The target is a DUF4387 domain-containing protein from Dictyoglomus.

Target sequence: MRHKLIDLAKVIRTKNSGPFILTIDIIFKDSYVYKRLKEIDYFSKVWWAQVYGINLDDVISVIYFDPVSAVKANIKRRVPSGSPGDTDVYGAQQHAPLLEVEIDV

Starting minibinder: GPMTRREMRAAIRRQLRWARRELAEEYRTPEEGVPPGVEAEVAAEDDVLPPWLSPGTVEMIRAYRREIARLERLLAELQ

Here is the predicted structure of the unmutated complex.
């Protein structure tokens, strides 16, 4: 069954961990859903690269944090926040690629 | 095979270092001149957190705090 990621997550947030690093956290509402997605490595580096339209080498790390059913990604940004470009650059816009994502759970 | 007590303690210490670094990173703020007010007293159920933190940041801080406390208890039990 297809679900929007935004309906499965209780929190989706981003923050700048430096001028060239974006950190993304997704906290899931249901730990059972989180565990199933973790078991298949659903949020793999390839997945993040495809969603954000970036090179695989720019996905620095993906960490599953079981105690709160969260997945964390750190990605390298090639265009600094606030710079002109063809990618959304604002904080609220930095999670925008995730807003239309659907997950078959 | 099963981990020894020494191996278990080492794994717990590694996770503690990671969780403590992540927690500290959540308090690193772009706001200049505001001290890290990690434990202001305004929250009813959990430790009070600065009001300028986003709900998502608050959720992660609480999560790291709970995990650190759990790991510290576990480490103490594995003396």
């Amino acid at each position: 069954m297809r679900h929007k990621l935004i309906d499965l997550a209780k929190v989706i947030r981003t923050k700048n961990s430096g001028p060239f690093i974006l950190t993304i956290d997704i906290i899931f509402k249901d730990s059972y859903v989180y565990k199933r997605l973790k078991e298949i490595d659903y949020f793999s580096k390839v997945w993040w690269a495809q969603v954000y339209g970036i090179n695989l080498d720019d996905v620095i790390s993906v960490i599953y944090f079981d105690p709160v059913s969260a997945v964390k990604a750190n990605i390298k940004r090639r265009v600094p926040s606030g710079s002109p470009g063809d990618t959304d650059v604002y904080g609220a816009q930095q999670h925008a690629p995730l807003l239309e994502v659907e997950i078959d759970v | 095979g099963p981990m020894t007590r020494r191996e278990m303690r080492a794994a717990i210490r590694r996770q503690l270092r990671w969780a403590r670094r992540e927690l500290a990173e959540e308090y690193r703020t772009p706001e200049e001149g505001v001290p890290p007010g990690v434990e202001a007293e305004v929250a009813a159920e959990d430790d009070v957190l600065p009001p300028w933190l986003s709900p998502g940041t608050v959720e992660m801080i609480r999560a790291y705090r709970r995990e650190i406390a759990r790991l510290e208890r576990l480490l103490a039990e594995l003396q």

Every structure and binding outcome described here was computed, not measured.

The first mutant was W18->V + M60->W. In the binder, W18 on helix 1 lay against target I63 and F65, and M60 on helix 3 against target R13 and I27. The prediction classed the pair as affinity-reducing, so the starting design stayed. No reliable bound pose emerged. Valine may have covered too little of a hydrophobic patch, or tryptophan may have been too bulky to replace a flexible methionine.

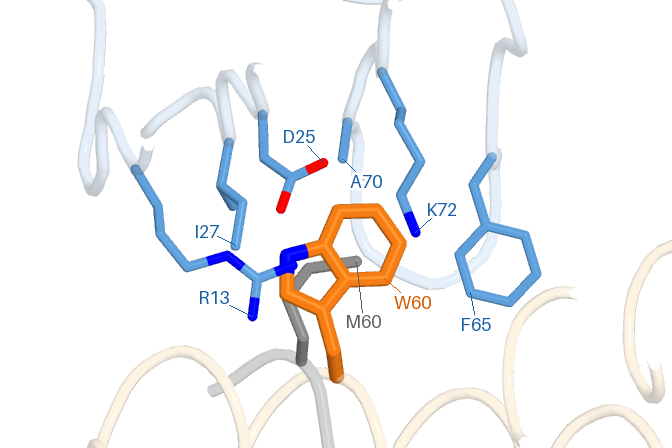
M60->W near target R13, I27 and F65, with the old side chain gray, the new one orange and target residues blue. The close-ups each come from a single predicted structure, whose polar contacts are dashed; the description keeps to bonds found in a majority of the models.

In E22->W + E25->G, both on helix 1, binder E22 had formed a salt bridge with target K72, while E25 only grazed target K15. Under these substitutions, predicted binding was worse. The binder could not be placed with confidence. Tryptophan cannot replace the charge pair, and glycine may also have loosened the helix.

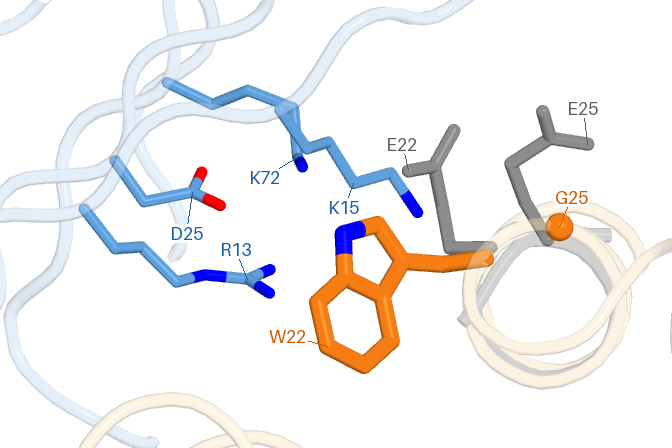
E22->W + E25->G laid onto the earlier design's pose, with target R13, K15, D25 and K72.

R28->Y + M60->E changed a binder loop arginine that brushed target S17 and the methionine resting on target R13 and I27. The predicted change in binding was a decrease. The docking was uncertain, but a carboxylate would plausibly be unwelcome against the hydrophobic target I27. The tyrosine could have contributed too.

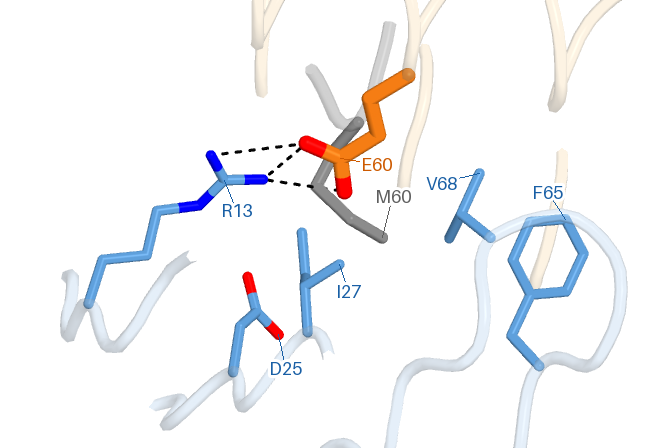
M60->E with target R13, D25, I27, F65 and V68.

Next came G33->Y + E59->L. Binder G33, in the strand, had no lasting contact with the target, and E59 on helix 3 made a salt bridge with target K10. The pair appeared to improve modelled binding, and this became the best design so far. Y33 settled against target I6 and L99 and made a backbone hydrogen bond with target I12, while L59 lay against target K10 and I27. The pose shifted, adding hydrogen bonds from binder R28 and E31 to the backbones of target N16 and T14 respectively, and a contact between binder E32 and target V11. Extra hydrophobic burial and strand pairing probably outweighed the lost salt bridge, though neither substitution was tested alone.

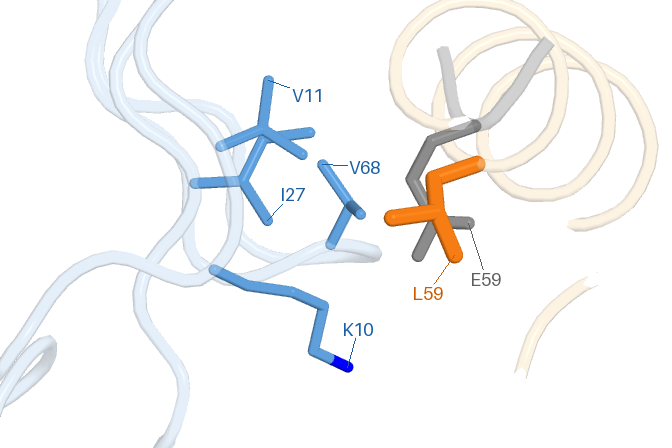
E59->L with target K10, V11, I27 and V68.

On that new background, E26->F + V34->I replaced a helix 1 glutamate that bridged to target R13 and K15 while sitting near the like-charged target D25. Binder V34, in the strand, made only glancing contact with target K10 and V11. Predicted binding was diminished. There was no dependable pose, and a large nonpolar ring may have been a poor match for that charged cluster.

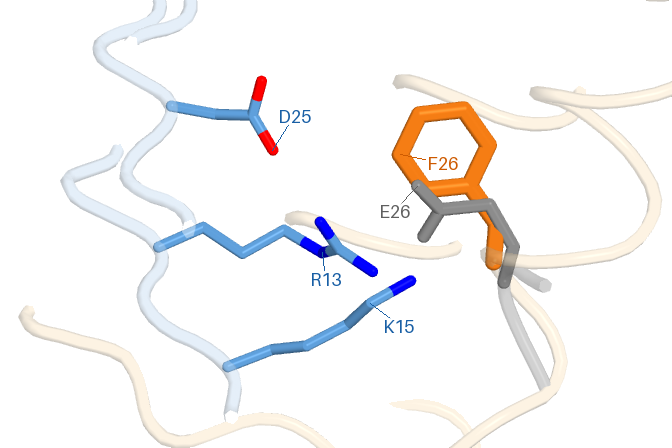
E26->F with target R13, K15 and D25.

E22->D + E26->F altered two helix 1 glutamates, the first paired with target K72 and the second with target R13 and K15. This mutant was predicted to be strongly affinity-reducing. Again the complex was poorly defined. Since it fared worse than the other E26->F mutant, the shorter aspartate may have struggled to reach target K72, leaving the helix without either charged anchor.

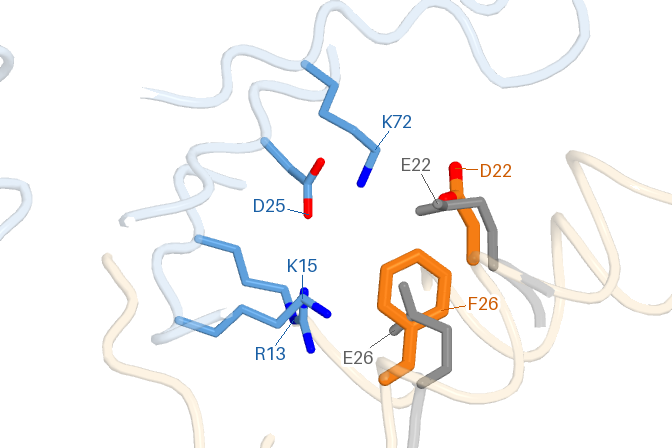
E22->D + E26->F with target R13, K15, D25 and K72.

V38->M + A63->Y enlarged two binder residues: V38 on helix 2, which touched target K10, and A63 on helix 3, which sat against target F65, P67 and V68. With these substitutions, computed binding was far worse. No convincing pose was found. A likely explanation is that tyrosine did not fit where alanine had let the helix approach closely, although the methionine could share the blame.

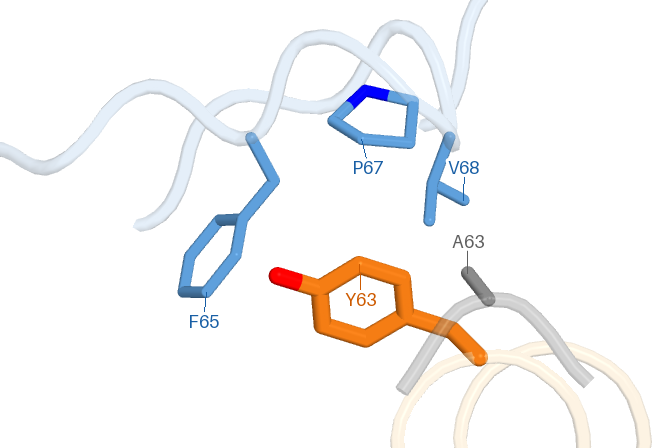
A63->Y with target F65, P67 and V68.

In E31->F + E67->D, binder strand residue E31 had paired its backbone with target T14 and hydrogen-bonded to the backbone of target Q94. Binder E67 on helix 3 had leaned on target F65 and P67. The prediction showed essentially no change in binding, and the pair was not kept. F31 retained the backbone pairing and reached target G91 and A92, while D67 kept both neighbours. The ring's new contacts may simply have offset the lost hydrogen bond.

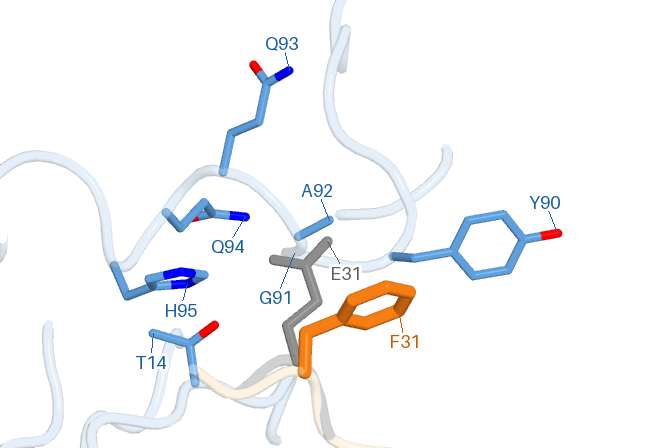
E31->F with target T14, G91, A92 and Q94.

Y33->L + Y64->H replaced two binder tyrosines. Y33 covered target I6 and L99 and paired with the backbone of target I12, and Y64 on helix 3 rested on target F65. The substitutions appeared to impair predicted binding. L33 kept the backbone bond and touched target I6 and I12, but no longer L99. H64 still met target F65, while binder M60 lost contact with target V68. The smaller side chains probably buried less hydrophobic surface.

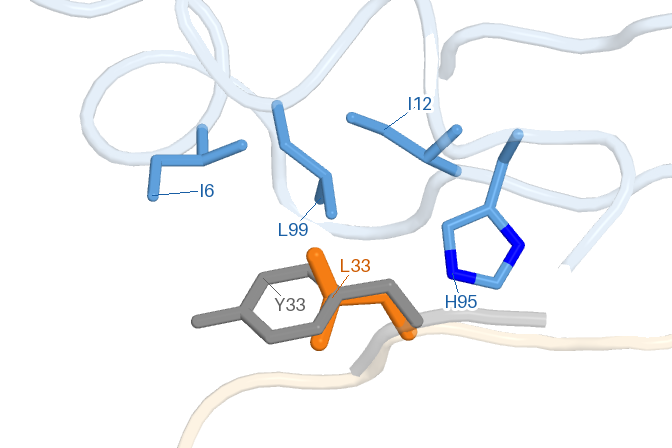
Y33->L with target I6, I12, H95 and L99.

V34->L + R66->L involved two marginal contacts, those of binder V34 with target K10 and V11 and of binder R66, on helix 3, with target P67. Modelled binding was about the same, and neither substitution was carried forward. L34 sat more firmly on target V11, L66 made no consistent contact, and binder E32 gained a salt bridge with target R13. The contacts do not explain why these additions brought no benefit.

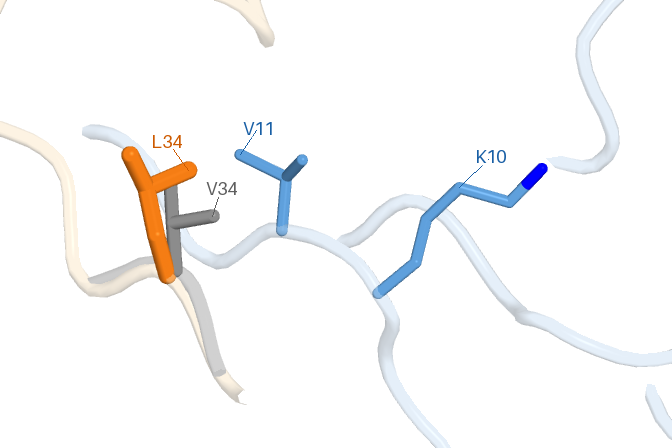
V34->L with target K10 and V11.

In P30->D + T57->A, the binder's loop proline had skimmed target R13, T14 and K15, and T57 on helix 3 had hydrogen-bonded to target R13. The prediction rated this mutant strongly affinity-enhancing, making it the best design so far. D30 formed a salt bridge with target R13, as did binder E32. A57 only grazed that arginine, and binder M60 no longer lay against it. The arginine was probably better served by two carboxylates than by its former partners, though the two substitutions cannot be credited separately.

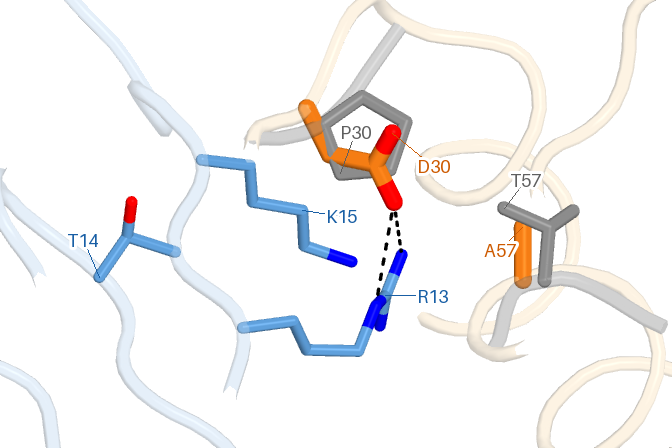
P30->D + T57->A with target R13, T14 and K15.

E25->N + E41->M followed. Binder E25 lightly touched target K15, while E41 on helix 2 lay along target K10 and formed a salt bridge with it. Under this pair, expected binding was worse. N25 kept its faint contact, M41 touched the lysine without pairing with its charge, and binder V34 lost contact with target V11. The missing salt bridge seemed the simplest explanation.

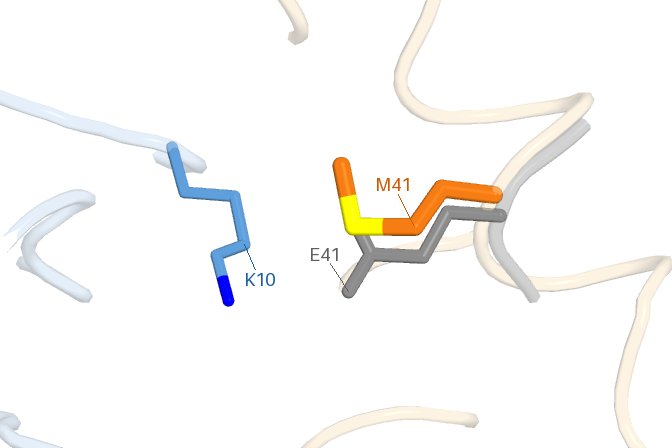
E41->M with target K10.

E25->Q + D30->L changed the same binder glutamate beside target K15, along with the loop aspartate that bridged to target R13. The computed effect on binding was a decrease. Q25 brushed target K15 and S17, and L30 had no stable partner. The pose moved, with binder E31 losing its backbone bond to target T14 and binder E32 coming away from target V11 and R13. This suggested that D30 helped hold the adjoining strand in place.

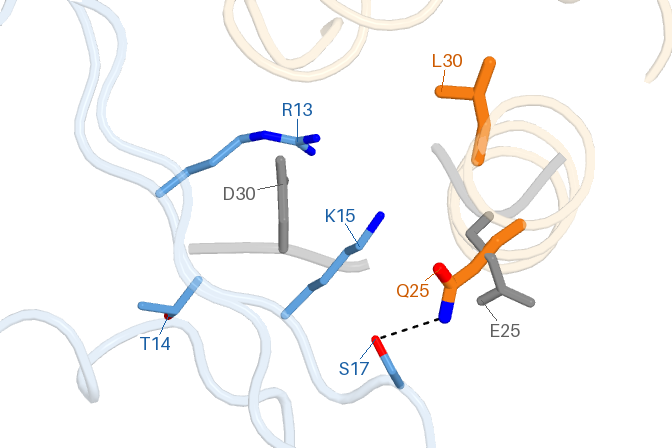
E25->Q + D30->L with target R13, T14, K15 and S17.

E31->R + E67->M revisited the binder strand residue paired with target T14 and the helix 3 residue on target F65 and P67. It appeared to impair predicted binding severely. R31 kept the backbone bond and reached target Y90, G91 and A92, while M67 retained only target F65. These contacts hardly account for so large a drop. Removing two acids and adding a base may have been unfavorable against a surface rich in lysine and arginine.

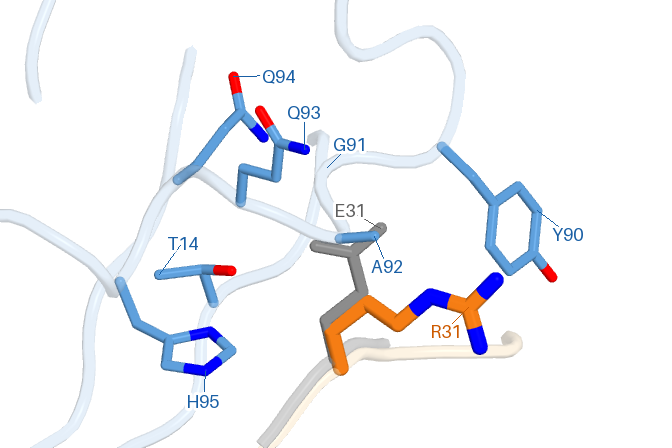
E31->R with target T14, Y90, G91 and A92.

In E26->Q + P35->A, binder E26 had bridged to target R13 and K15 close to target D25, and binder loop residue P35 had rested on target K10. Predicted binding was greatly enhanced, and this mutant became the best design so far. Q26 made two hydrogen bonds with target R13, one involving backbone. A35 stayed against target K10 and added a backbone-to-backbone hydrogen bond with it. Binder Y33 gained packing with target I12, while binder V34 and E41 lost theirs with target V11 and K10 respectively. Either substitution could explain the gain: glutamine likely relieved repulsion from target D25, and alanine has the backbone NH that proline lacks for strand pairing.

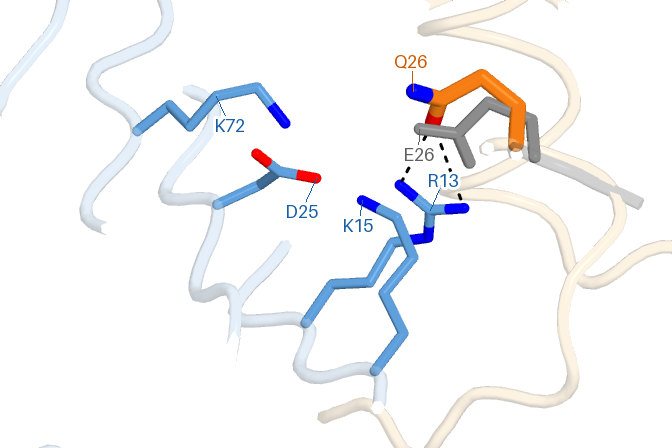
E26->Q with target R13, K15, D25 and K72.

G56->D + Y64->E put two acids on helix 3, where binder G56 had just reached target V11, R13 and I27, and Y64 had lain on target F65. The computed verdict was strongly affinity-reducing. No trustworthy pose remained. Aspartate may have crowded a spot suited to glycine, and glutamate was probably a poor partner for a phenyl ring.

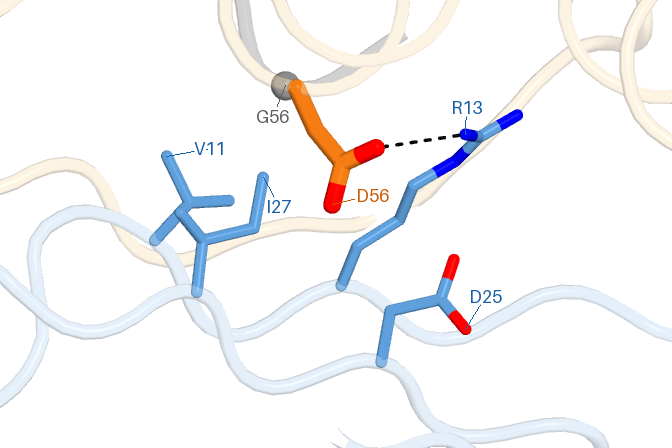
G56->D with target V11, R13, D25 and I27.

E31->L + Y64->Q replaced the binder glutamate whose backbone paired with target T14 and the tyrosine on target F65. With these substitutions, modelled binding was worse. L31 kept the pairing, added another hydrogen bond to target T14 and touched target Q94 and H95. Q64 still met target F65, which gained binder M60 as a neighbour but lost binder W18. Weaker aromatic packing seemed a likely cause, consistent with the other mutants that replaced Y64.

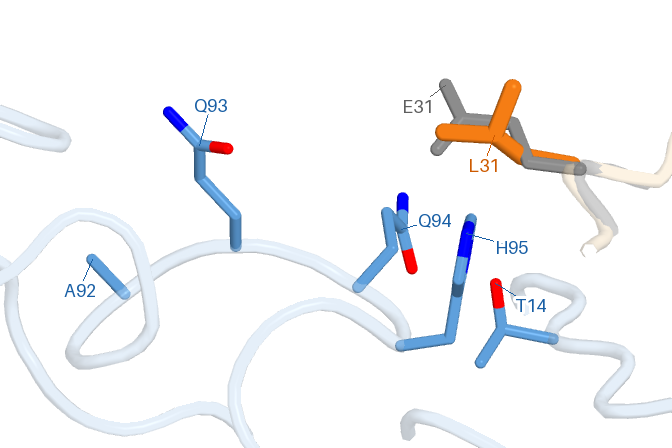
E31->L with target T14, Q94 and H95.

In Q26->Y + E32->I, binder Q26 had hydrogen-bonded to target R13, and strand residue E32 had lain across target V11 and R13. The predicted change in binding was a large decrease. The binder had no well-defined position on the target. As with phenylalanine, an aromatic ring at position 26 probably suited the charged cluster poorly, and isoleucine also removed an acid near the arginine.

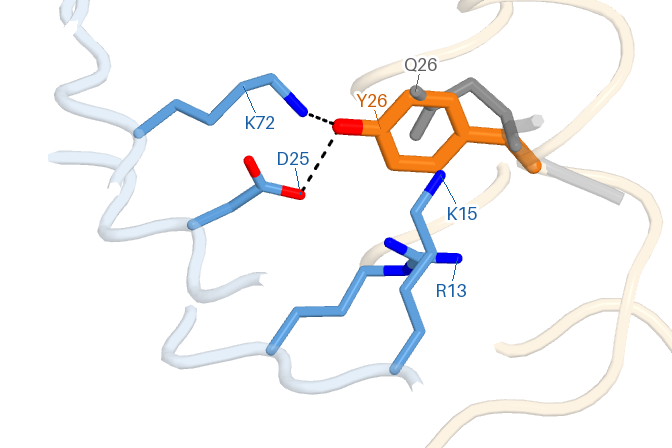
Q26->Y with target R13, K15, D25 and K72.

The best design overall carried E26->Q + P30->D + G33->Y + P35->A + T57->A + E59->L. It was predicted to bind far better than the start, with a confidently modelled interface.

Final sequence: GPMTRREMRAAIRRQLRWARRELAEQYRTDEEYVAPGVEAEVAAEDDVLPPWLSPGAVLMIRAYRREIARLERLLAELQ

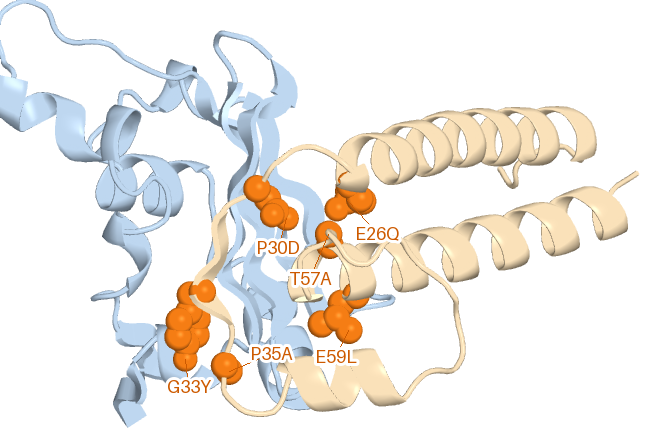
The whole final complex, with the target pale blue, the binder pale orange and side chains that differ from the start as orange spheres.

Because substitutions came in pairs, the preferences at single positions are inferences. The predictions favored a binder that paired its backbone with the target's strand, through binder positions 31, 33 and 35 opposite target T14, I12 and K10. That went with a tyrosine at 33 large enough to span target I6, I12 and L99, and alanine in place of proline at 35. They also favored acids facing the target's basic residues, with binder E22 at K72, D30 at R13 and E41 at K10, but a neutral glutamine at binder position 26, where target D25 lay close.

For the hydrophobic surface, the predictions favored aromatic binder residues W18 and Y64 around target F65, aliphatic L59 and M60 on target I27, and a small A63 against target F65, P67 and V68. They disfavored mutants with aromatic rings at binder positions 22, 26, 60 or 63, acids at 56, 60 or 64, nonpolar replacements for the acids at 30 and 41, or a shift toward positive charge at 31 and 67.